The starting design is a nanobody (VHH) that sits against helices and neighbouring strands of a DUF952 domain-containing protein from Bacteroidota.

Target sequence: MDKNIIFHITTAKDWQNALKKGRYSAASLDSEGFIHSSTAEQVTDTANRFFSGQKDLVLLCIDASAIRAPLKYEAPLNHHHANPKETGLYPHIYGVIHLDEVVEVLNFPHDEDELFRLDNIKGITKHL

Starting nanobody: QVQLQESGGGLVQAGGSLRLSCAVSGITLSTYNSYWYRQAPGKQRELVAIIYTNGLIGYADSAKGRFTISRDNTKNTVYLQMDNLKPEDTAVYYCNAGRLLTRYWGQGTQVTVSS

Backbone model:
């Protein structure tokens, strides 16, 4: 059984809206056909590259084995323009995320230099 | 050692109300997410409501506006207030406590809503 936790970065406001709707969706589901997510090894780099300077972010910790939508590990579409260390496959969720697939929600603050911290994630990754 | 014991189920007429309780021992409930699920005959188990450890609450579409999840940490107990019940709410209701990949389930309590 795959016990991997995968991660989706979003805003606290978007998560609260998902709680009101009873399910979570991101704009990428409409525009690209899937919701972006990251493994534990990918998530800090993703945050610092694509979410730098954004406040009030939360990290949705998702049980990959419980996701109802198809889950595919795929290369980024523009990987030849990506960080040279970006050699892995990224989990893509081809559908909405149901609330009980999210097993933890962490505040994902950055420090004074606007870098996201791994501290909130370390306890989770050790349980993986 | 970890026990989740549901109570408060029974037979009720449509439009009526029930309050389910889930008494928890063996863990400190406030450090877990708390869930209510239900399963009708021949159907898959479905989420009804959730309280996350940070206190935020979510409901399934079928429960919104009619059901209220709450938690009393001093009693280590989770509740589900169910109002304006309909026959389609007939199911076995289960409480669940979860943290990351760890899940504890109760045995379930039957709710039957008659017309």
């Amino acid at each position: 059984m795959d016990k991997n936790i995968i991660f989706h970065i979003t805003t606290a406001k978007d998560w609260q809206n998902a709680l009101k709707k009873g399910r979570y969706s991101a704009a990428s589901l409409d525009s690209e056909g899937f919701i972006h997510s990251s493994t534990a090894e990918q998530v800090t780099d993703t945050a610092n590259r694509f979410f730098s300077g954004q406040k009030d972010l939360v990290l949705l910790c998702i049980d990959a084995s419980a996701i109802r939508a198809p889950l595919k590990y795929e290369a980024p579409l523009n990987h030849h323009h990506a960080n040279p260390k970006e050699t892995g496959l990224y989990p893509h969720i081809y559908g909405v995320i149901h609330l009980d697939e999210v097993v933890e929600v962490l505040n994902f603050p950055h420090d004074e230099d606007e870098l996201f911290r791994l501290d909130n994630i370390k306890g989770i990754t050790k349980h993986l | 050692q970890v026990q989740l014991q549901e109570s408060g189920g029974g037979l009720v007429q449509a439009g009526g109300s029930l309050r389910l309780s889930c008494a928890v021992s063996g863990i400190t409930l406030s450090t877990y997410n708390s869930y209510w699920y239900r399963q009708a005959p021949g159907k898959q188990r479905e989420l009804v409501a959730i309280i996350y450890t940070n206190g935020l609450i979510g409901y399934a579409d079928s429960a919104k506006g009619r059901f209220t999840i709450s938690r009393d940490n001093t009693k280590n107990t989770v509740y589900l207030q169910m109002d304006n019940l309909k026959p389609e709410d007939t199911a076995v209701y289960y409480c669940n406590a979860g943290r990351l990949l760890t899940r504890y389930w109760g045995q379930g309590t039957q709710v039957t809503v008659s017309s």

Residues are numbered sequentially along each chain, not by an antibody scheme. The binder's Y35, Y37 and L47 surround target D100, while I50, Y52 and L56 in its CDR2 loop cover a hydrophobic patch formed by target W15, L19, L99 and V105. In CDR1, N33 hydrogen bonds to the backbone of target V103, and in CDR3, L100 and L101 lie against the target around I5, D63 and E104.

All structures and outcomes here are computed predictions; binding has not been measured. Each step alters the running best, initially the starting design, and is compared with it.

## Step 1: G58E

With G58E, predicted affinity is much lower. This CDR2 glycine only grazes target L19 and L99, and the glutamate variant cannot be placed with confidence. A charged side chain may find neither room nor a polar partner beside these leucines.

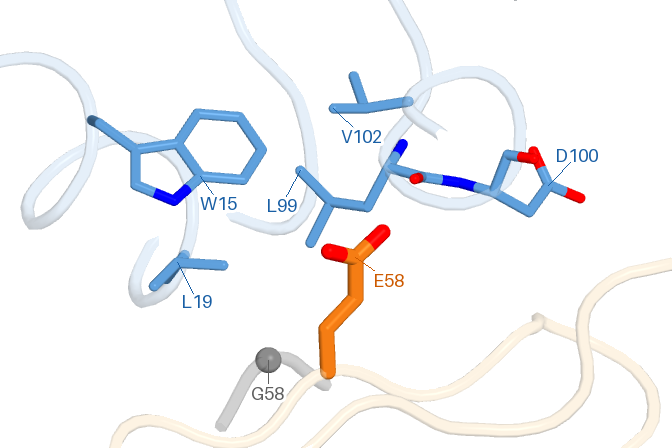
G58E near target W15, L19, L99 and D100, with the old residue gray, the new one orange and target residues blue. These views use one predicted model apiece and draw its polar contacts as dashes; some don't hold up in repeat predictions, and the text doesn't count them.

## Step 2: R103K

R103K leaves predicted affinity about the same and is not kept. The arginine brushes target D100 and V103, and the lysine only V103. Exchanging positive side chains at the edge of the interface seems to matter little.

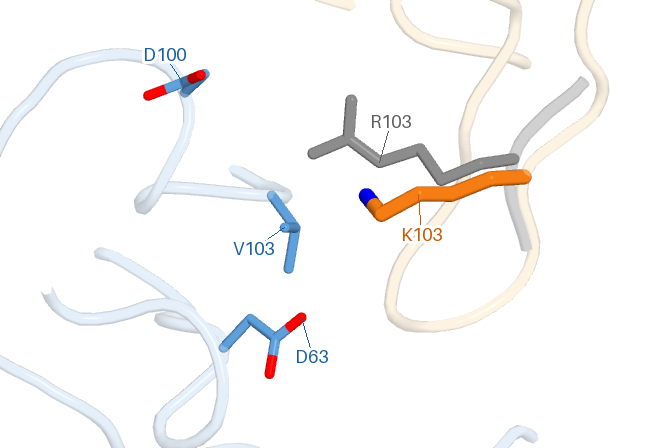
R103K beside target D63, D100 and V103.

## Step 3: G58S/L100I

The pair G58S/L100I lowers predicted affinity sharply. Beforehand, binder G58 lies near target L19 and L99, and binder L100 rests on target E104, I124 and H127; afterwards, no reliable pose emerges. Even serine may crowd position 58, but either substitution could be responsible.

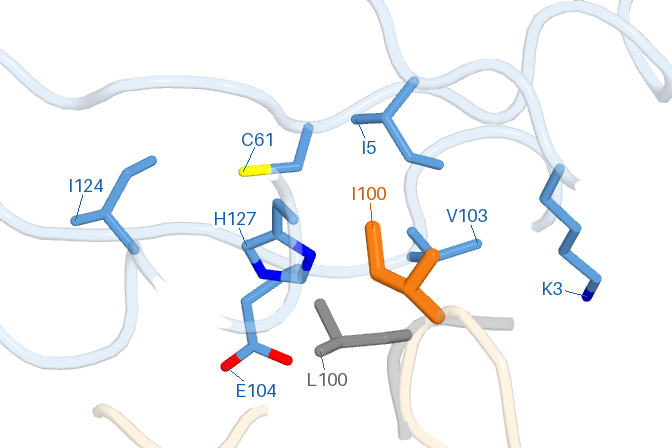
L100I among target I5, V103, E104, I124 and H127.

## Step 4: G58L

For G58L, predicted affinity is far lower, and the binding mode is uncertain. Leucine would suit target L19 and L99 chemically, so the loss suggests a need for glycine's small size or backbone flexibility. The starting design remains the running best.

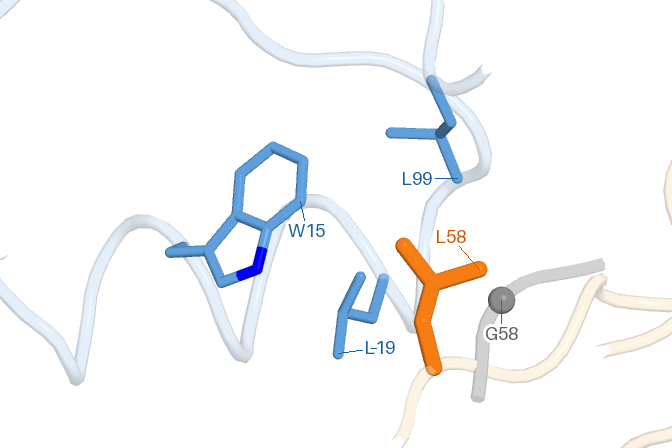
G58L beside target W15, L19 and L99.

## Step 5: N33L/Y59N

N33L/Y59N gives higher predicted affinity and becomes the running best. Binder position 33 trades its hydrogen bond to the backbone of target V103 for packing against V103 and E104. Binder position 59 lightly touches target L19, G22 and L99 with either side chain. The visible change is at 33, but that does not establish which substitution brings the gain.

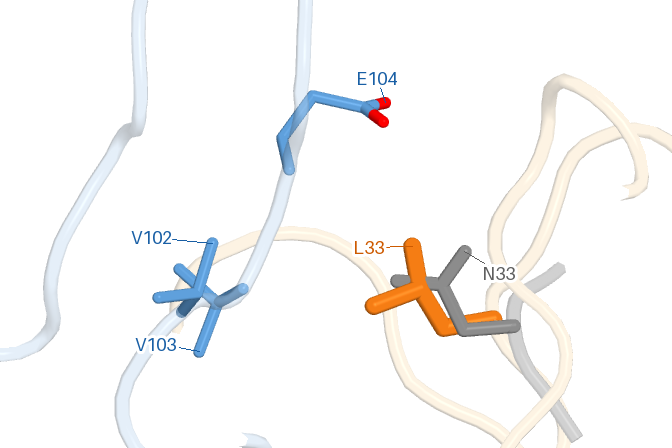
N33L beside target V102, V103 and E104.

## Step 6: Y52R

Y52R makes predicted affinity much lower. The tyrosine lies against target W15, L19 and V105 and hydrogen bonds to the backbone of L99, whereas arginine yields no dependable pose. A flexible, charged side chain is probably a poor replacement for a ring in this hydrophobic patch.

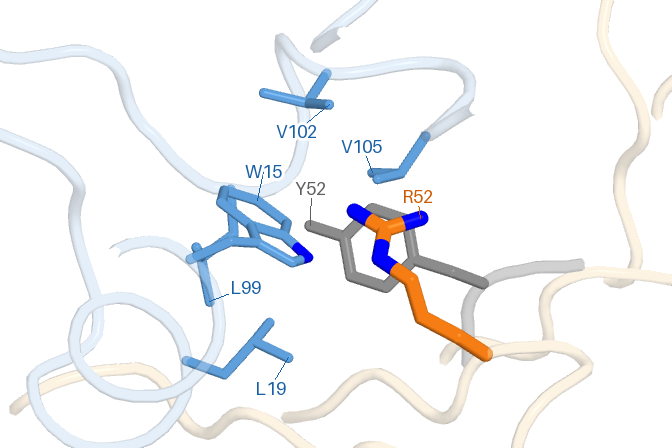
Y52R among target W15, L19, L99, V102 and V105.

## Step 7: L56E

With L56E, predicted affinity is higher, and the substitution is carried forward. Glutamate keeps the leucine's packing against target L19 and adds hydrogen bonds to W15 and Q16. Its aliphatic stem and polar tip seem well matched to the rim of the patch, even though binder D61 loses its salt bridge to target R23.

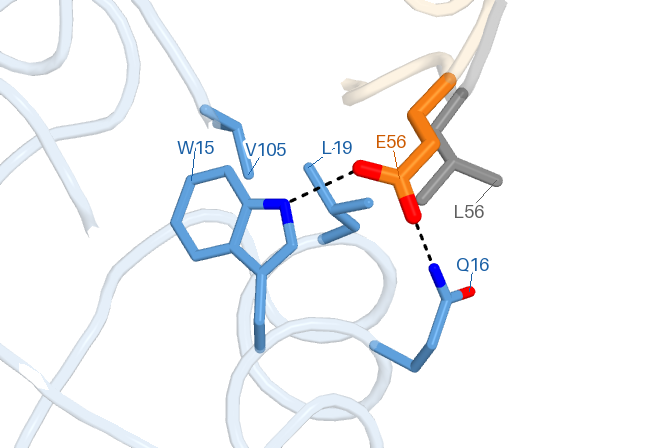
L56E beside target W15, Q16 and L19.

## Step 8: L100V

After L100V, predicted affinity is essentially unchanged, so leucine stays. The leucine contacts target I124 and H127, while the valine meets K3, I5, V103 and L128. Meanwhile, binder T53 loses its packing against target E104, as does binder L101 against target I5 and D63. These gains and losses may cancel.

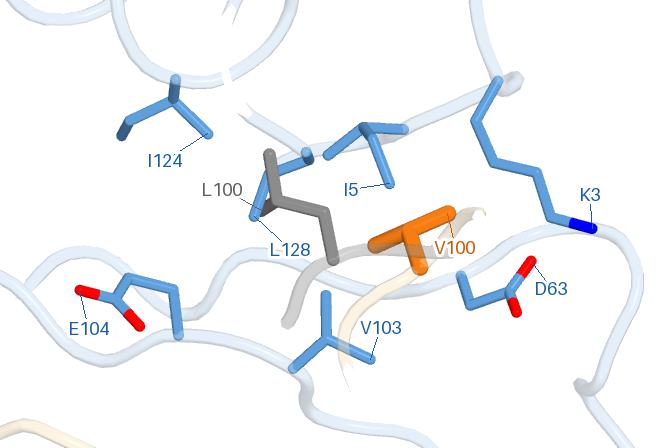
L100V among target K3, I5, V103, I124 and L128.

## Step 9: L33N/L101P

L33N/L101P raises predicted affinity, and both substitutions enter the running best. The restored asparagine replaces packing against target V103 with the original hydrogen bond to its backbone. Proline gives up the leucine's contacts with target I5, D63 and L128 and forms no lasting ones of its own. Binder L100 shifts from target I124 to D63 and V103, while binder Y52 and T53 lose packing against target V105 and E104, respectively.

Proline restricts the backbone and may hold CDR3 in a useful shape, although its effect cannot be separated from that of the asparagine.

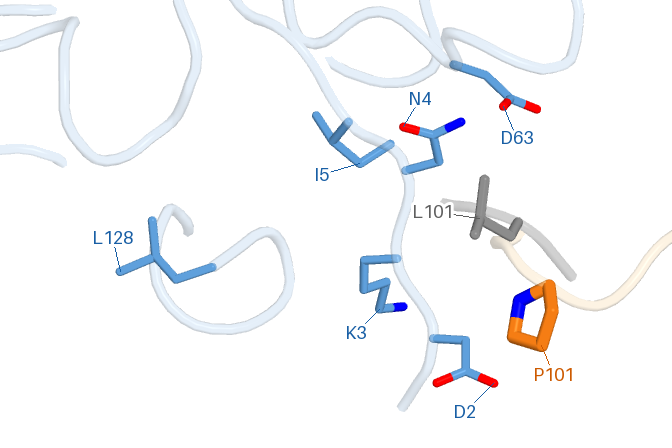
L101P near target K3, I5, D63 and L128.

## Step 10: N33L/N54V

With N33L/N54V, predicted affinity drops steeply. Leucine again exchanges the hydrogen bond to target V103 for packing, and binder position 54 moves its glancing contact from target V105 to E104. Since N33L was part of a gain in step 5, suspicion falls on N54V or on the changed background. The contacts alone do not explain so large a loss.

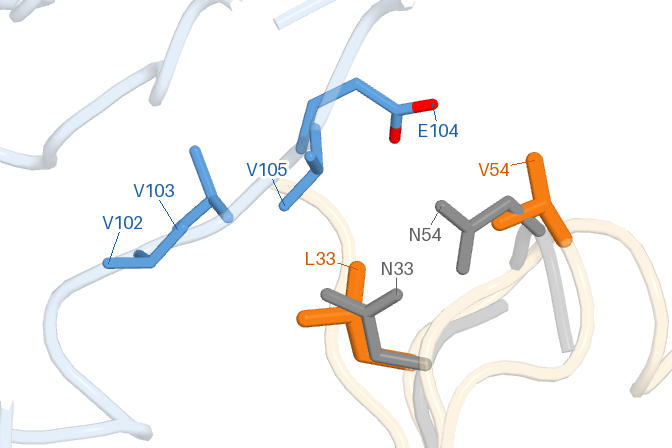
N33L and N54V along target V102, V103, E104 and V105.

## Step 11: N33F/I57M

N33F/I57M gives far lower predicted affinity. Phenylalanine lies against target V103 and E104 but cannot supply asparagine's hydrogen bond. Binder position 57 skims target L19 before and after, and binder Y52 regains packing against target V105. The ring may be too bulky, or methionine may unsettle CDR2; either way, added packing does not guarantee a gain.

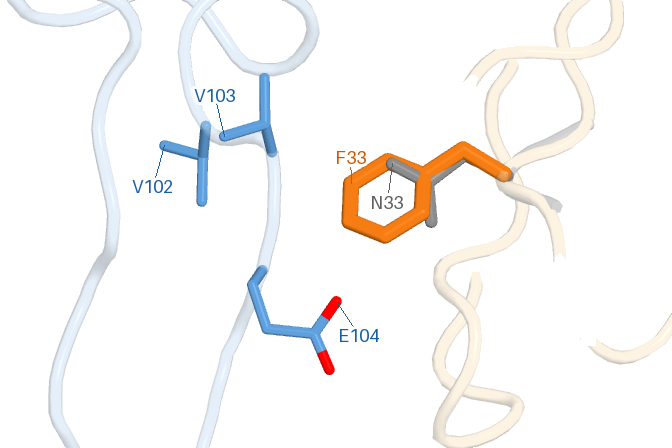
N33F beside target V102, V103 and E104.

## Step 12: N54W

For N54W, predicted affinity is much lower. Where asparagine only grazes target V105, tryptophan spreads over V103, E104 and V105. Binder L100 also gains contact with target I5, and binder R103 a hydrogen bond to the backbone of target D100. However, binder Y52 loses its packing against target L19 and V102, suggesting that the large ring disturbs contacts more valuable than those it adds.

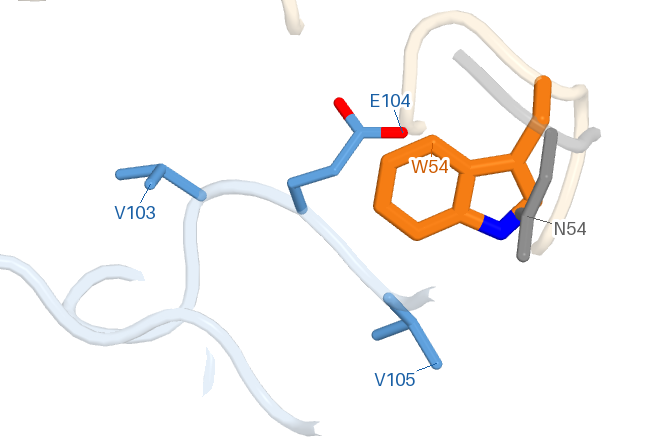
N54W beside target V103, E104 and V105.

## Step 13: E56Q

E56Q has no appreciable effect on predicted affinity, and glutamate is retained. Glutamine preserves the hydrogen bond to target W15 and the packing against L19, but not the bond to Q16. Neither that bond nor the negative charge appears essential.

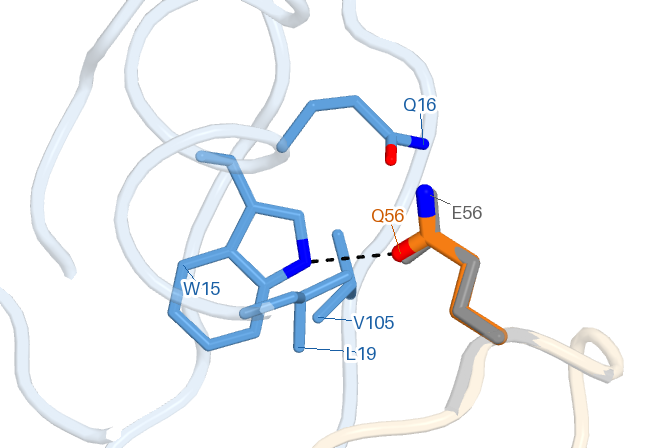
E56Q beside target W15, Q16 and L19.

## Step 14: T53V/R103F

Together, T53V/R103F lower predicted affinity greatly. Binder T53 and R103 make only marginal contact with target E104 and D100, respectively, yet the variant has no well-defined pose. Both substitutions put nonpolar groups near acidic residues, which may be unfavorable, but such slight contacts leave the cause unclear.

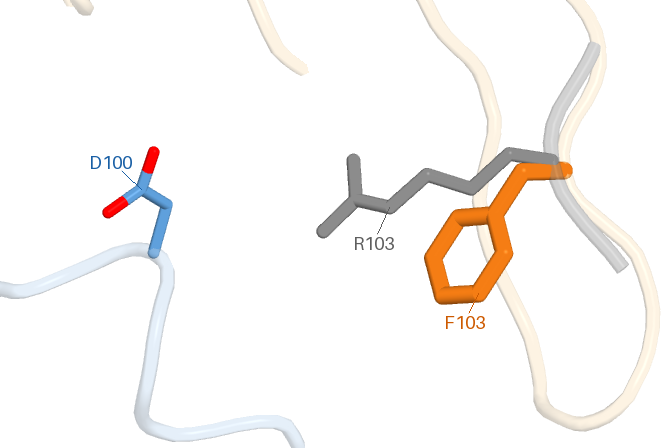
R103F near target D100, with the variant laid onto the earlier design's pose.

## Step 15: Y52I/L100H

With Y52I/L100H, predicted affinity is lower. Isoleucine reaches only target V105, giving up the tyrosine's packing against W15, L19 and V102 and its hydrogen bond to the L99 backbone. Histidine keeps the leucine's contacts with target D63 and V103 and adds I5, while binder R103 gains a hydrogen bond to the backbone of target D100. Losing the tyrosine is the likelier cause, though this step does not isolate it.

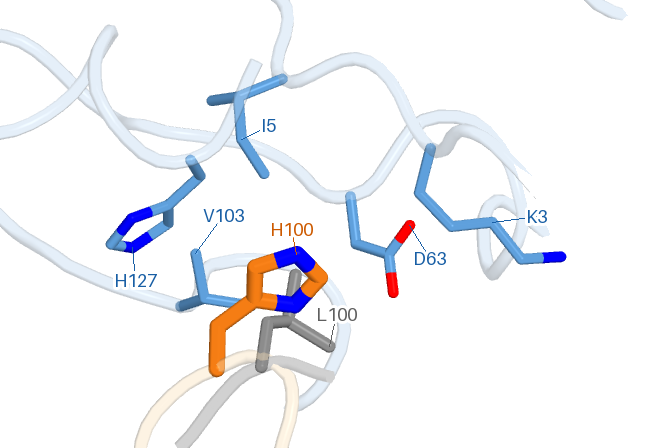
L100H among target I5, D63 and V103.

## Step 16: Y52D

Y52D leads to much lower predicted affinity. Aspartate hydrogen bonds to target W15 in place of the tyrosine's contacts, and the pose shifts. Binder Y35, L47 and I50 gain contacts with target V102, L99 and L19, respectively, but binder E56 loses its bond to target W15 and its packing against L19. A short, charged side chain apparently cannot fill the ring's place.

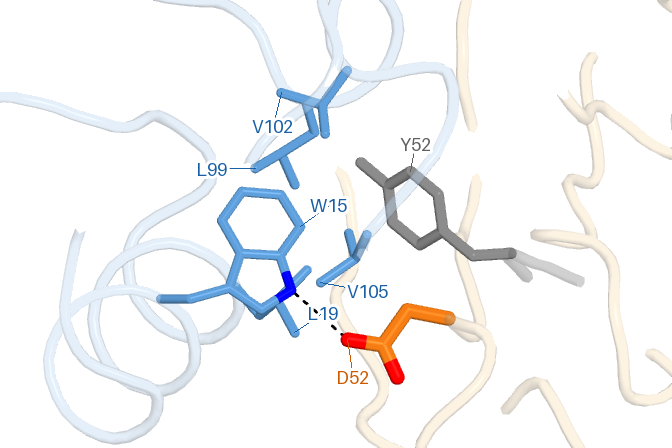
Y52D among target W15, L19, L99, V102 and V105.

## Step 17: I50Y/Y52F

For I50Y/Y52F, predicted affinity is far lower, and no convincing pose is found. In the running best, binder I50 rests on target L99, whose backbone also hydrogen bonds to binder Y52. Phenylalanine keeps the ring but lacks the hydroxyl, while tyrosine at 50 may crowd the same site. Either change could account for the loss.

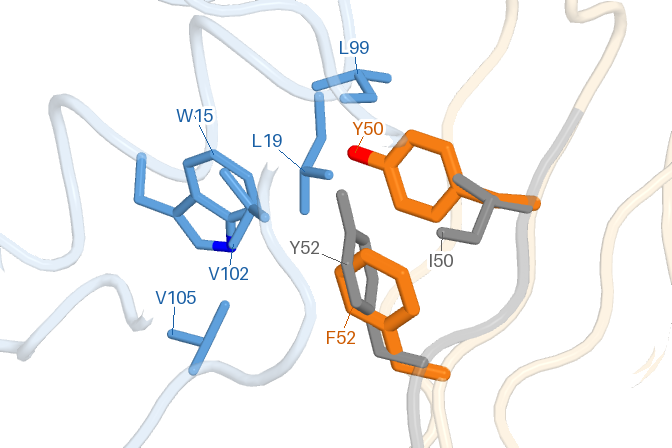
I50Y and Y52F near target W15, L19 and L99, with the variant laid onto the earlier design's pose.

## The final design and the target's preferences

The best design overall comes from step 9. It differs from the start by L56E/Y59N/L101P, has a confidently modelled interface, and shows much higher predicted affinity.

Final sequence: QVQLQESGGGLVQAGGSLRLSCAVSGITLSTYNSYWYRQAPGKQRELVAIIYTNGEIGNADSAKGRFTISRDNTKNTVYLQMDNLKPEDTAVYYCNAGRLPTRYWGQGTQVTVSS

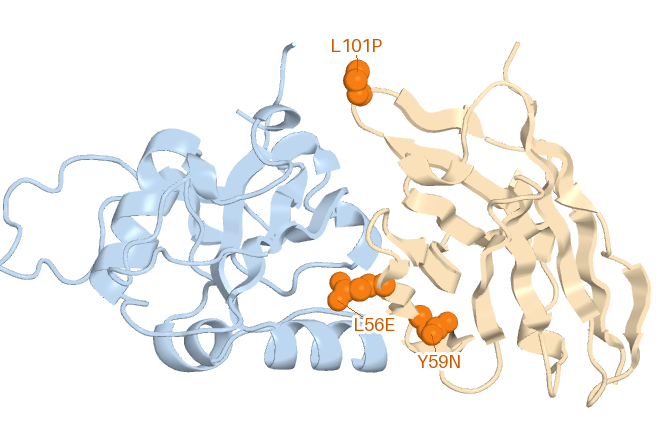
The final complex, with the target pale blue, the binder pale orange and the side chains that differ from the start as orange spheres.

The predictions favor a binder that covers the target's W15, L19, L99 and V102 patch with isoleucine at 50 and tyrosine at 52, the latter offering both a ring and a hydrogen bond. At binder position 56, they favor glutamate or glutamine, which can lie against target L19 while bonding to W15. Binder Y35, Y37 and L47 enclose target D100, although no step tests them.

The favored combination also includes binder N33 bonded to the backbone of target V103, and binder N59, whose backbone bonds to that of target L19. In CDR3, P101 accompanies L100, which rests on target D63 and V103; valine at 100 is tolerated in an earlier background. The individual contributions of N33, N59 and P101 remain unresolved.

The predictions disfavor adding a side chain at binder G58, placing a charge at 52, or introducing tryptophan at 54. Paired substitutions also counsel caution with aromatic residues at 33 and 50, with other replacements for Y52, and with nonpolar residues at 53, 54 and 103.